Scientist: The target is glutathione peroxidase from Pseudomonadota.

Target sequence: MHRNLMNWLFGLCALLSGLQIANAANSCSPLLSHTFPRLQDEAPQNLCQYQGKVILVVNTASFCGFTSQYEGLEKIYAKYKDQGFVVLGFPSNDFGQQEPGSNKDIADFCKNTYDVKFPMFSKSAVSGSNPNPLFKMLIAKTGTTPKWNFYKYLIDRNGNVIDSYGSMTKPTSSSITNQIEKLLGEKAQ

Starting binder: DNHEEEEMTEMMIEMMEKMAEESGDEEAKEALEDNIEKNAQGKLSFMDVKNFFLDFLEYLAKQAAKQ

Predicted starting complex, target first:
């Protein structure tokens, strides 16, 4: 009777430990609990795959005066990605009609002109009355609506929005890179 | 009214030009010159110019706060 009860208690503890591990593995911040089509093939991408990373979310456009910022975005992505950093690009035609093309046109531009290696998603709204669910939350959490192309939102390893940056703040500016390095030094909880 | 929007566009551009010149910020001047050229080509709506004006003001306000 006691030996069978003790075996049952050890088995129950193992199950509870397994449940705790599974629950932690299923935990994803509300900010990242969204699925978007991948730019190149529209394959669904759940942003929870980036949980635990420092994330820079950027709304982009191919025919914008700031398109040279793709180069700076690639530079910081390459520099920091092995430390747990990612750039997420969200093309939008919201400003100046500067992203009029298809997702294929956008993908071709990003690859052929800037050799973009960071994740890009299908074109969507990032402002106005019905922004996509990620930008809706970014705007609510920061009080900052994107006003032009290449706005940037910095997210820590825990899914908290830390800051936002306008179009004229280059991705390689010390105001962005100092914050990236600070957040990379913090552990995910 | 098309005339009101044209007058507001010219006013917003003039204000941005003056602020960029007084700031001495060459990056702000270059960004402004690009959008002025696109506007002259008919590529920007009134709302586009207004949005950029707000982006421009926010940038300069942040730069001033750092000093």
């Amino acid at each position: 009777m006691h030996r069978n009860l003790m075996n049952w208690l050890f088995g129950l503890c193992a199950l509870l430990s397994g449940l705790q591990i599974a629950n932690a593995a299923n935990s994803c911040s509300p900010l990242l609990s969204h699925t978007f089509p991948r730019l190149q093939d529209e394959a669904p991408q759940n942003l929870c795959q980036y949980q635990g990373k420092v994330i820079l979310v950027v709304n982009t456009a191919s025919f914008c005066g700031f398109t040279s910022q793709y180069e700076g975005l690639e530079k910081i992505y390459a520099k920091y990605k092995d430390q747990g950093f990612v750039v997420l690009g969200f093309p939008s035609n919201d400003f100046g009609q500067q992203e009029p093309g298809s997702n294929k046109d956008i993908a071709d531009f990003c690859k052929n002109t800037y050799d973009v290696k960071f994740p890009m998603f299908s074109k969507s709204a990032v402002s106005g009355s019905n922004p996509n669910p990620l930008f809706k939350m970014l705007i609510a959490k920061t009080g900052t609506t994107p006003k032009w192309n290449f706005y940037k939102y910095l997210i820590d390893r825990n899914g908290n929005v830390i800051d936002s940056y306008g179009s004229m703040t280059k991705p390689t500016s010390s105001s962005i890179t100092n914050q990236i390095e600070k957040l990379l030094g913090e552990k995910a909880q | 009214d098309n005339h009101e929007e044209e007058e507001m566009t010219e006013m917003m551009i003039e204000m941005m030009e003056k602020m960029a010149e007084e700031s001495g910020d060459e990056e702000a001047k270059e960004a402004l010159e690009d959008n002025i050229e696109k506007n002259a080509q008919g590529k920007l709506s009134f709302m586009d110019v207004k949005n950029f004006f707000l982006d421009f003001l926010e940038y300069l306000a942040k730069q001033a706060a750092k000093q």

All structures and binding outcomes here are computed predictions, not measurements.

How does D34F+K38Q, in the binder's second helix, fare?

Colleague: It outperforms the starting design in silico and becomes the incumbent. D34 only grazes the target's G65, whereas F34 lies against the target loop of F63, C64 and G65. Q38 keeps just a faint contact with the target's Q98, which gains a hydrogen bond from binder N35. Covering the loop with a ring plausibly helps, though the substitutions arrive together.

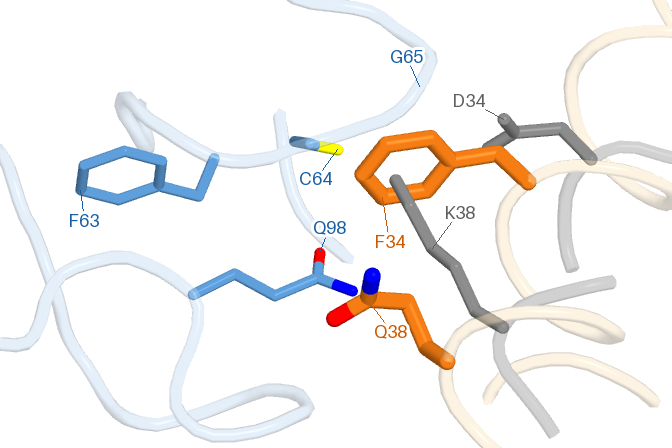
D34F+K38Q near target F63, C64, G65 and Q98, with old side chains gray, new ones orange and target residues blue. Throughout, dashed lines are the polar contacts of just the one model drawn; the text counts only contacts that most of the models share.

Scientist: What about F52Y+D55F, in the third helix?

Colleague: This mutant underperforms the incumbent by a wide margin in silico. F52 touches the target's F66, W148 and M168, but Y52 retains only W148. F55 spreads onto F66 and M168 while giving up the aspartate's hydrogen bonds to target Y151 and S167. The new ring may crowd its neighbor out of that hydrophobic patch.

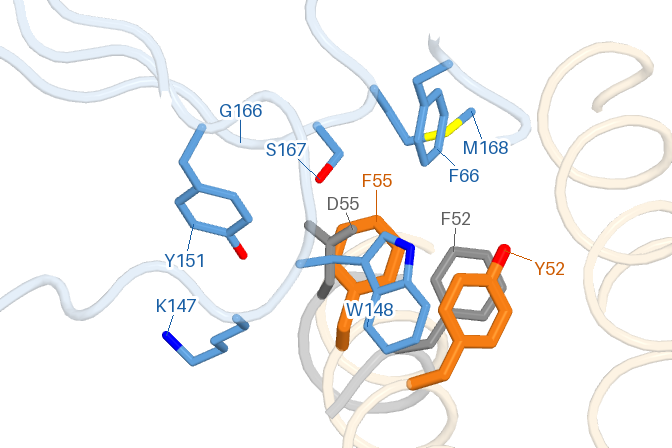
F52Y+D55F among target F66, W148, Y151 and M168.

Scientist: And F34D+L57M?

Colleague: In silico, it underperforms badly. Restoring aspartate uncovers the target's F63 and C64, and binder N35 loses its hydrogen bond. Neither leucine nor methionine at 57 makes lasting contact with the target, so position 34 is the likelier cause.

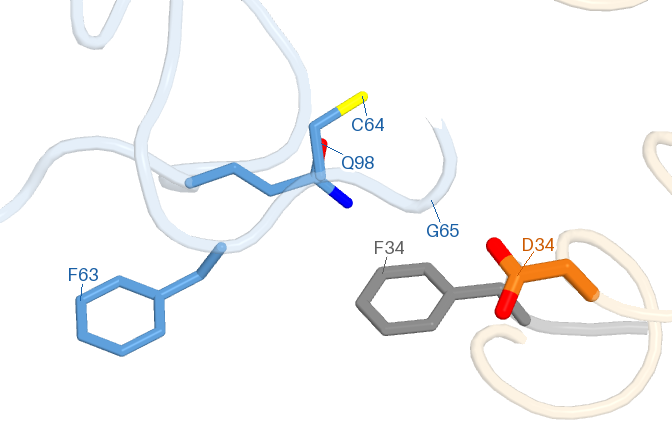
F34D beside target F63, C64, G65 and Q98.

Scientist: What does D48H+D55Y do in the third helix?

Colleague: It also underperforms heavily in silico. H48 loses the aspartate's hydrogen bond to the target's G96 backbone and its contact with W148. Y55 bonds to the backbone of target S167 and M168, but binder F52 again leaves F66 and M168. The new contacts apparently cannot make up for those losses.

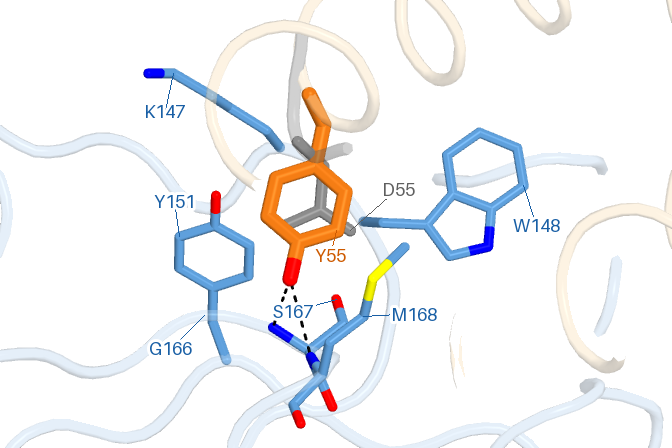
D55Y near target K147, W148, Y151, S167 and M168.

Scientist: Suppose we take D55A alone.

Colleague: That outperforms the incumbent in silico and replaces it. Alanine rests against the target's Y151, giving up W148 and the hydrogen bonds to Y151 and S167, so those bonds are dispensable. Burying a carboxylate means stripping away its water, and a small nonpolar side chain may avoid that cost without crowding binder F52.

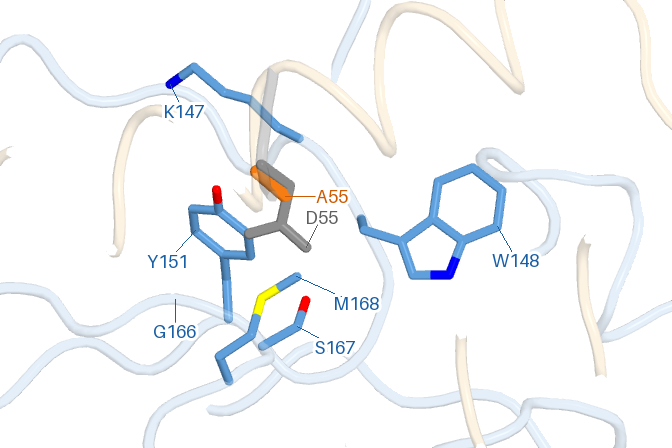
D55A facing target W148, Y151 and S167.

Scientist: How does A31E+D48S compare?

Colleague: It underperforms sharply in silico. A31, in the second helix, sits against the target's G65 and F66. Glutamate there adds hydrogen bonds to their backbone and to W148, but S48 loses the bond to target G96, and binder F52 parts from F66. Either a bulky charge at 31 or the lost anchor at 48 could be responsible.

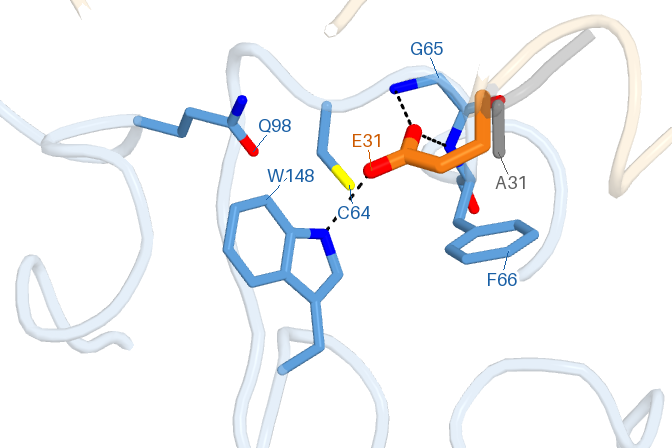
A31E beside target G65, F66 and W148.

Scientist: What happens with F34S?

Colleague: The mutant falls far behind, underperforming in silico. Serine scarcely reaches the target's G65 and leaves F63 and C64 bare. The hydrogen bond to target Q98 passes from binder N35 to Q38. As a lone substitution, this shows how much the predicted binding depends on F34.

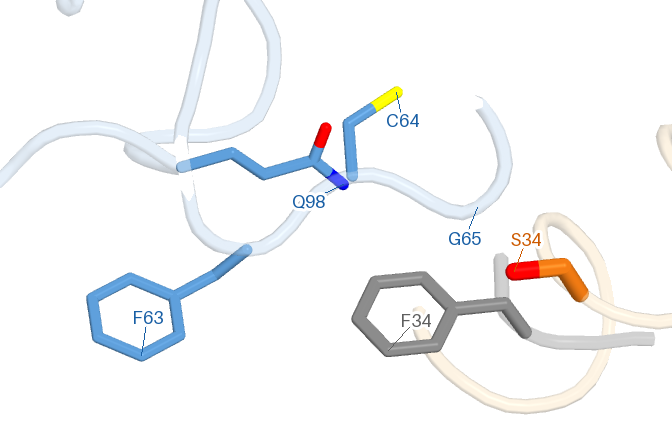
F34S near target F63, C64, G65 and Q98.

Scientist: And E27W+Y59N, one in each interface helix?

Colleague: It underperforms in silico. In the incumbent, E27 touches the target's F66 and K170 and hydrogen-bonds to Q69. Tryptophan reaches P171 but loses F66 and that bond, and it removes a negative charge near K170. N59 touches target M168 as tyrosine does, so the contacts point more toward 27, without isolating it.

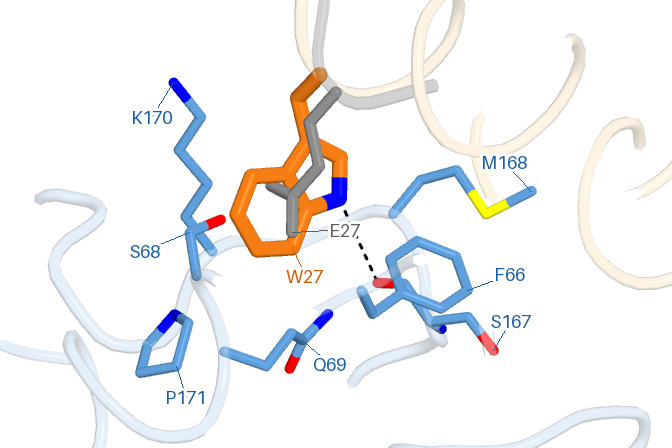
E27W near target F66, Q69, K170 and P171.

Scientist: What does E27D+N51Y give?

Colleague: This pair underperforms in silico too. Aspartate keeps the charge and the contacts with target F66 and K170, but seems too short to bond with Q69. Position 51, in the third helix, only brushes the target's K147 and W148 with either side chain. Reach at 27 may therefore matter.

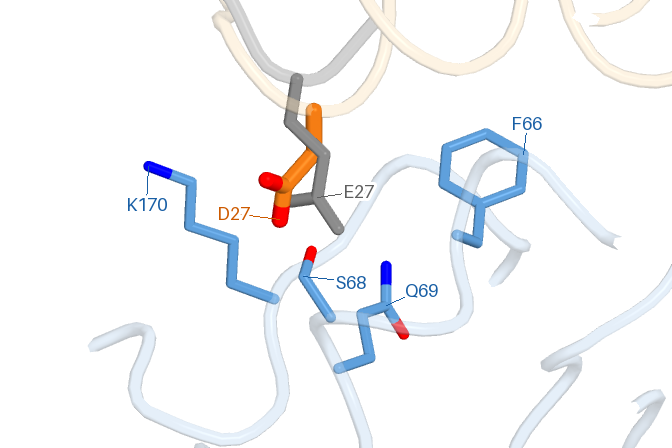
E27D beside target F66, Q69 and K170.

Scientist: How about A31G+Y59H?

Colleague: It outperforms the incumbent in silico, and both substitutions carry forward. Glycine has less contact with the target's G65 and F66 than alanine, while histidine keeps the tyrosine's contact with M168. Binder E27 and A28 now reach M168 too. Smaller residues may let the second helix settle differently, but neither substitution can be credited alone.

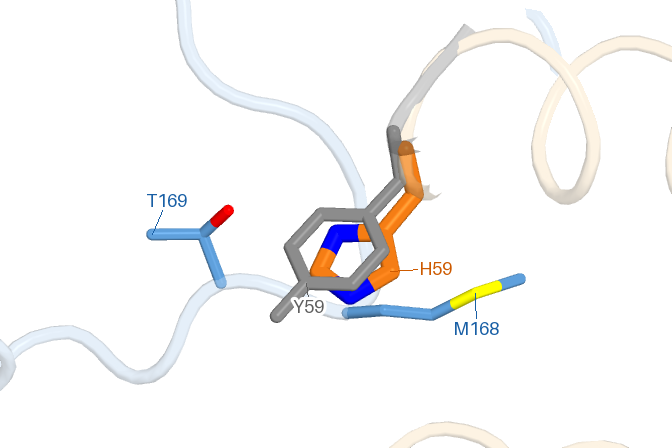
Y59H next to target M168 and T169.

Scientist: What is the effect of F34E?

Colleague: It underperforms the new incumbent greatly in silico. Of the target loop that phenylalanine covers, glutamate touches only G65. Binder E27 also loses target F66 and its bond to Q69, suggesting that the ring helps seat the whole second helix.

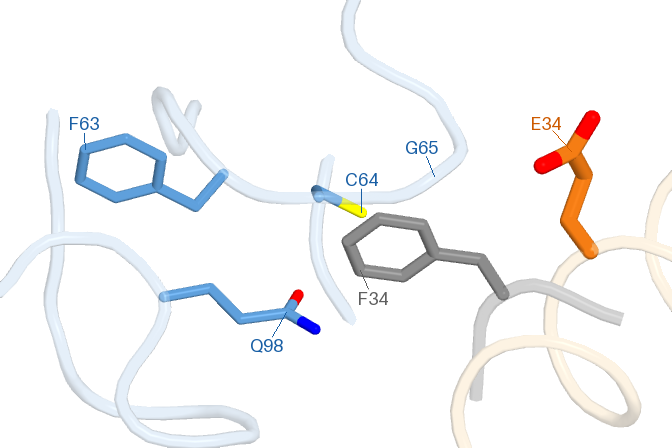
F34E near target F63, C64, G65 and Q98.

Scientist: And the opposite charge, in F34R+L54F?

Colleague: Again the mutant underperforms by a large margin in silico. Arginine likewise keeps only the target's G65, and binder E27 suffers the same losses. Position 54, in the third helix, just skims target K147 before and after. Length alone seems no replacement for a flat hydrophobic face at 34.

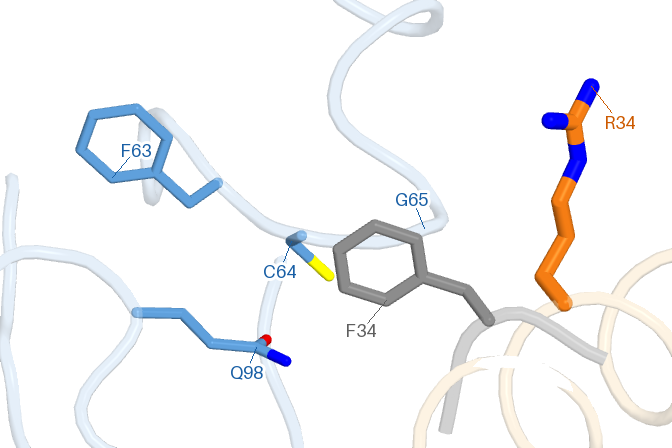
F34R near target F63, C64, G65 and Q98.

Scientist: Where does D48E+A55F land?

Colleague: It underperforms severely in silico. In the incumbent, D48 bonds to the target's G96 backbone and A55 nestles against K147 and Y151. The mutant's placement is too uncertain to read its contacts, so they cannot explain the result, although it agrees with the earlier mutants carrying a ring at 55.

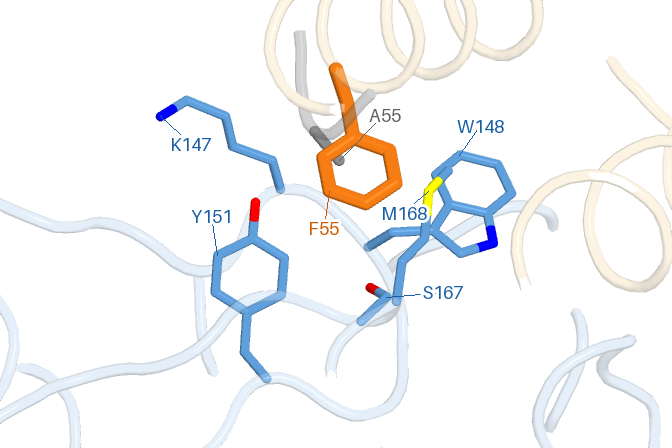
A55F with target K147, W148, Y151, S167 and M168.

Scientist: What about F52H+F56E?

Colleague: In silico, that underperforms by a long way. H52 keeps the target's F66 and W148 but loses M168. E56 still touches M168, as F56 does, and adds hydrogen bonds to S167 and the nearby backbone. Polar groups probably make poor replacements for these third-helix phenylalanines on such a greasy surface.

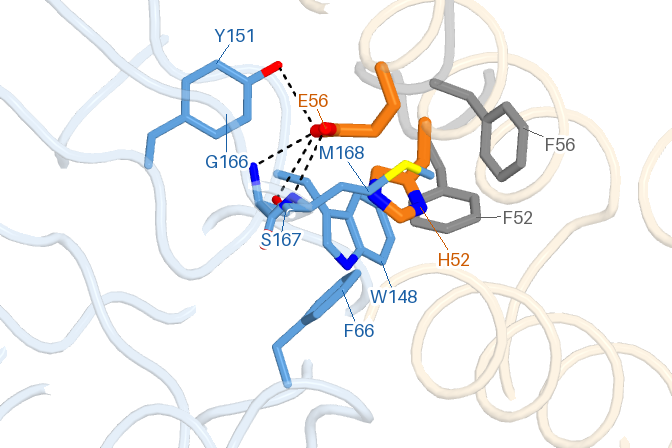
F52H+F56E among target F66, W148, S167 and M168.

Scientist: How does F34V do?

Colleague: It underperforms steeply in silico. Valine touches the target's G65 and F66 but misses F63 and C64. Binder E30 gains a salt bridge to target K170, while E27 loses F66, Q69 and K170. Being hydrophobic is apparently not enough at 34 without the ring's size and shape.

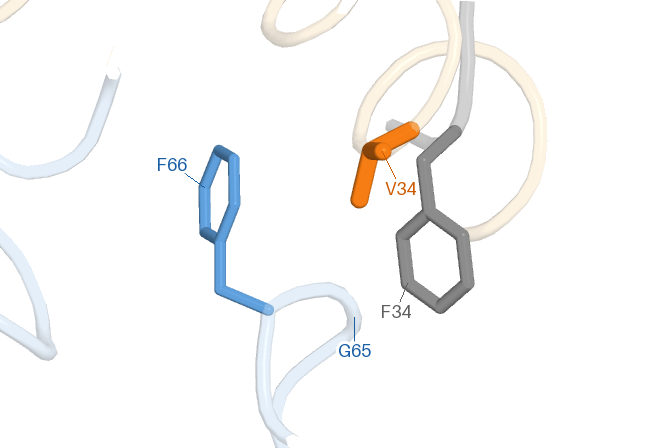
F34V near target G65 and F66, with the old binder superimposed on the new pose.

Scientist: And F34D by itself?

Colleague: It underperforms dramatically in silico. Aspartate retains only the target's G65, binder E27 loses F66 and Q69, and A28 leaves M168. This supports the inference that position 34 drives the drop in F34D+L57M.

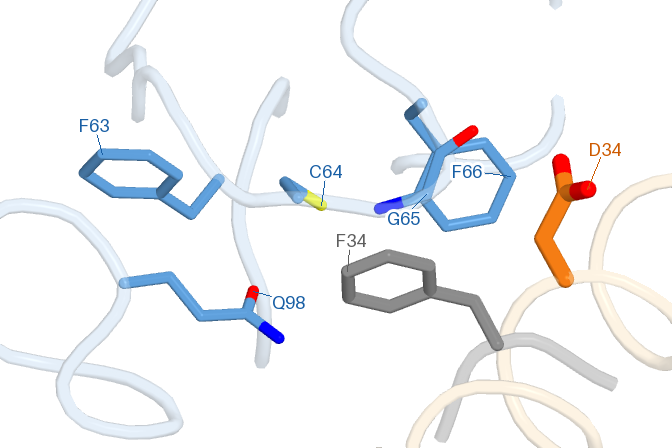
F34D near target F63, C64, G65 and F66.

Scientist: What does E58L+K62E do, late in the third helix?

Colleague: The mutant underperforms in silico. E58 forms a salt bridge with the target's K147 and a hydrogen bond with Y151, whereas leucine merely leans on K147. K62 donates a hydrogen bond to the backbone of target S164, and glutamate makes no lasting contact. Either loss could contribute.

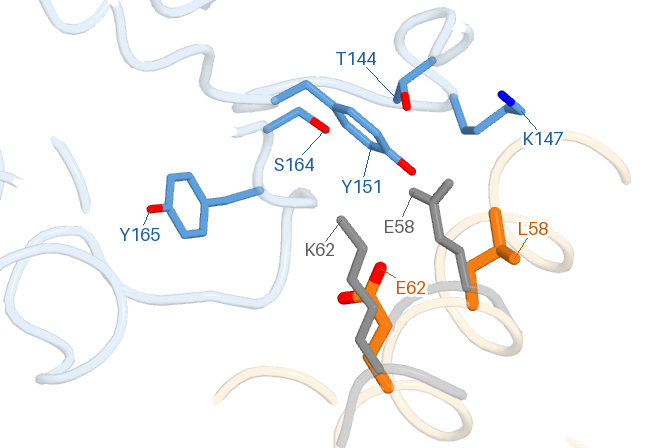
E58L+K62E near target K147, Y151 and S164.

Scientist: Which design comes out best overall?

Colleague: The incumbent carrying D34F+K38Q+D55A+A31G+Y59H. It far outperforms the start in silico, and its interface is predicted with confidence.

Final binder: DNHEEEEMTEMMIEMMEKMAEESGDEEAKEGLEFNIEQNAQGKLSFMDVKNFFLAFLEHLAKQAAKQ

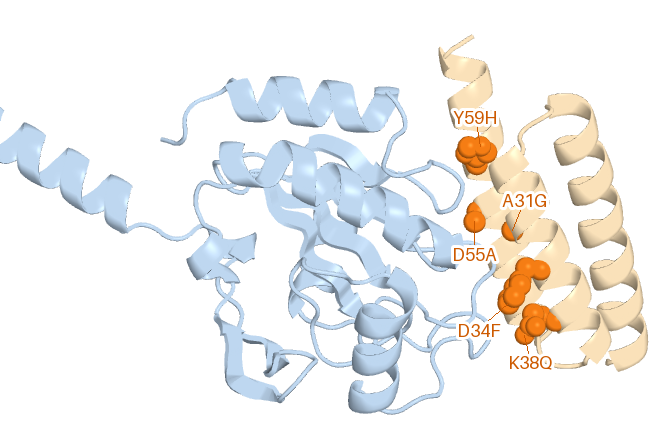
The final complex, with the target pale blue, the binder pale orange and side chains that differ from the start as orange spheres.

Scientist: So what does this target want from a binder?

Colleague: The predictions most clearly favor phenylalanine at binder position 34, covering the target's F63, C64 and G65. Serine, valine and the charged residues tried there all fall far short. At 55 they favor small, nonpolar alanine over aspartate, and every mutant with a ring there does poorly.

The remaining evidence comes from paired substitutions, so it is less certain. The predictions favor binder F52 and F56 on the hydrophobic patch formed by target F66, W148 and M168, and they favor G31 together with H59. Around that core they favor polar side chains with suitable reach: binder E27 for target Q69 and K170, D48 for the G96 backbone, E58 for K147 and Y151, and K62 for the S164 backbone. Avoid sacrificing aromatic packing for extra hydrogen bonds, since several mutants gain such bonds and still have much weaker predicted binding.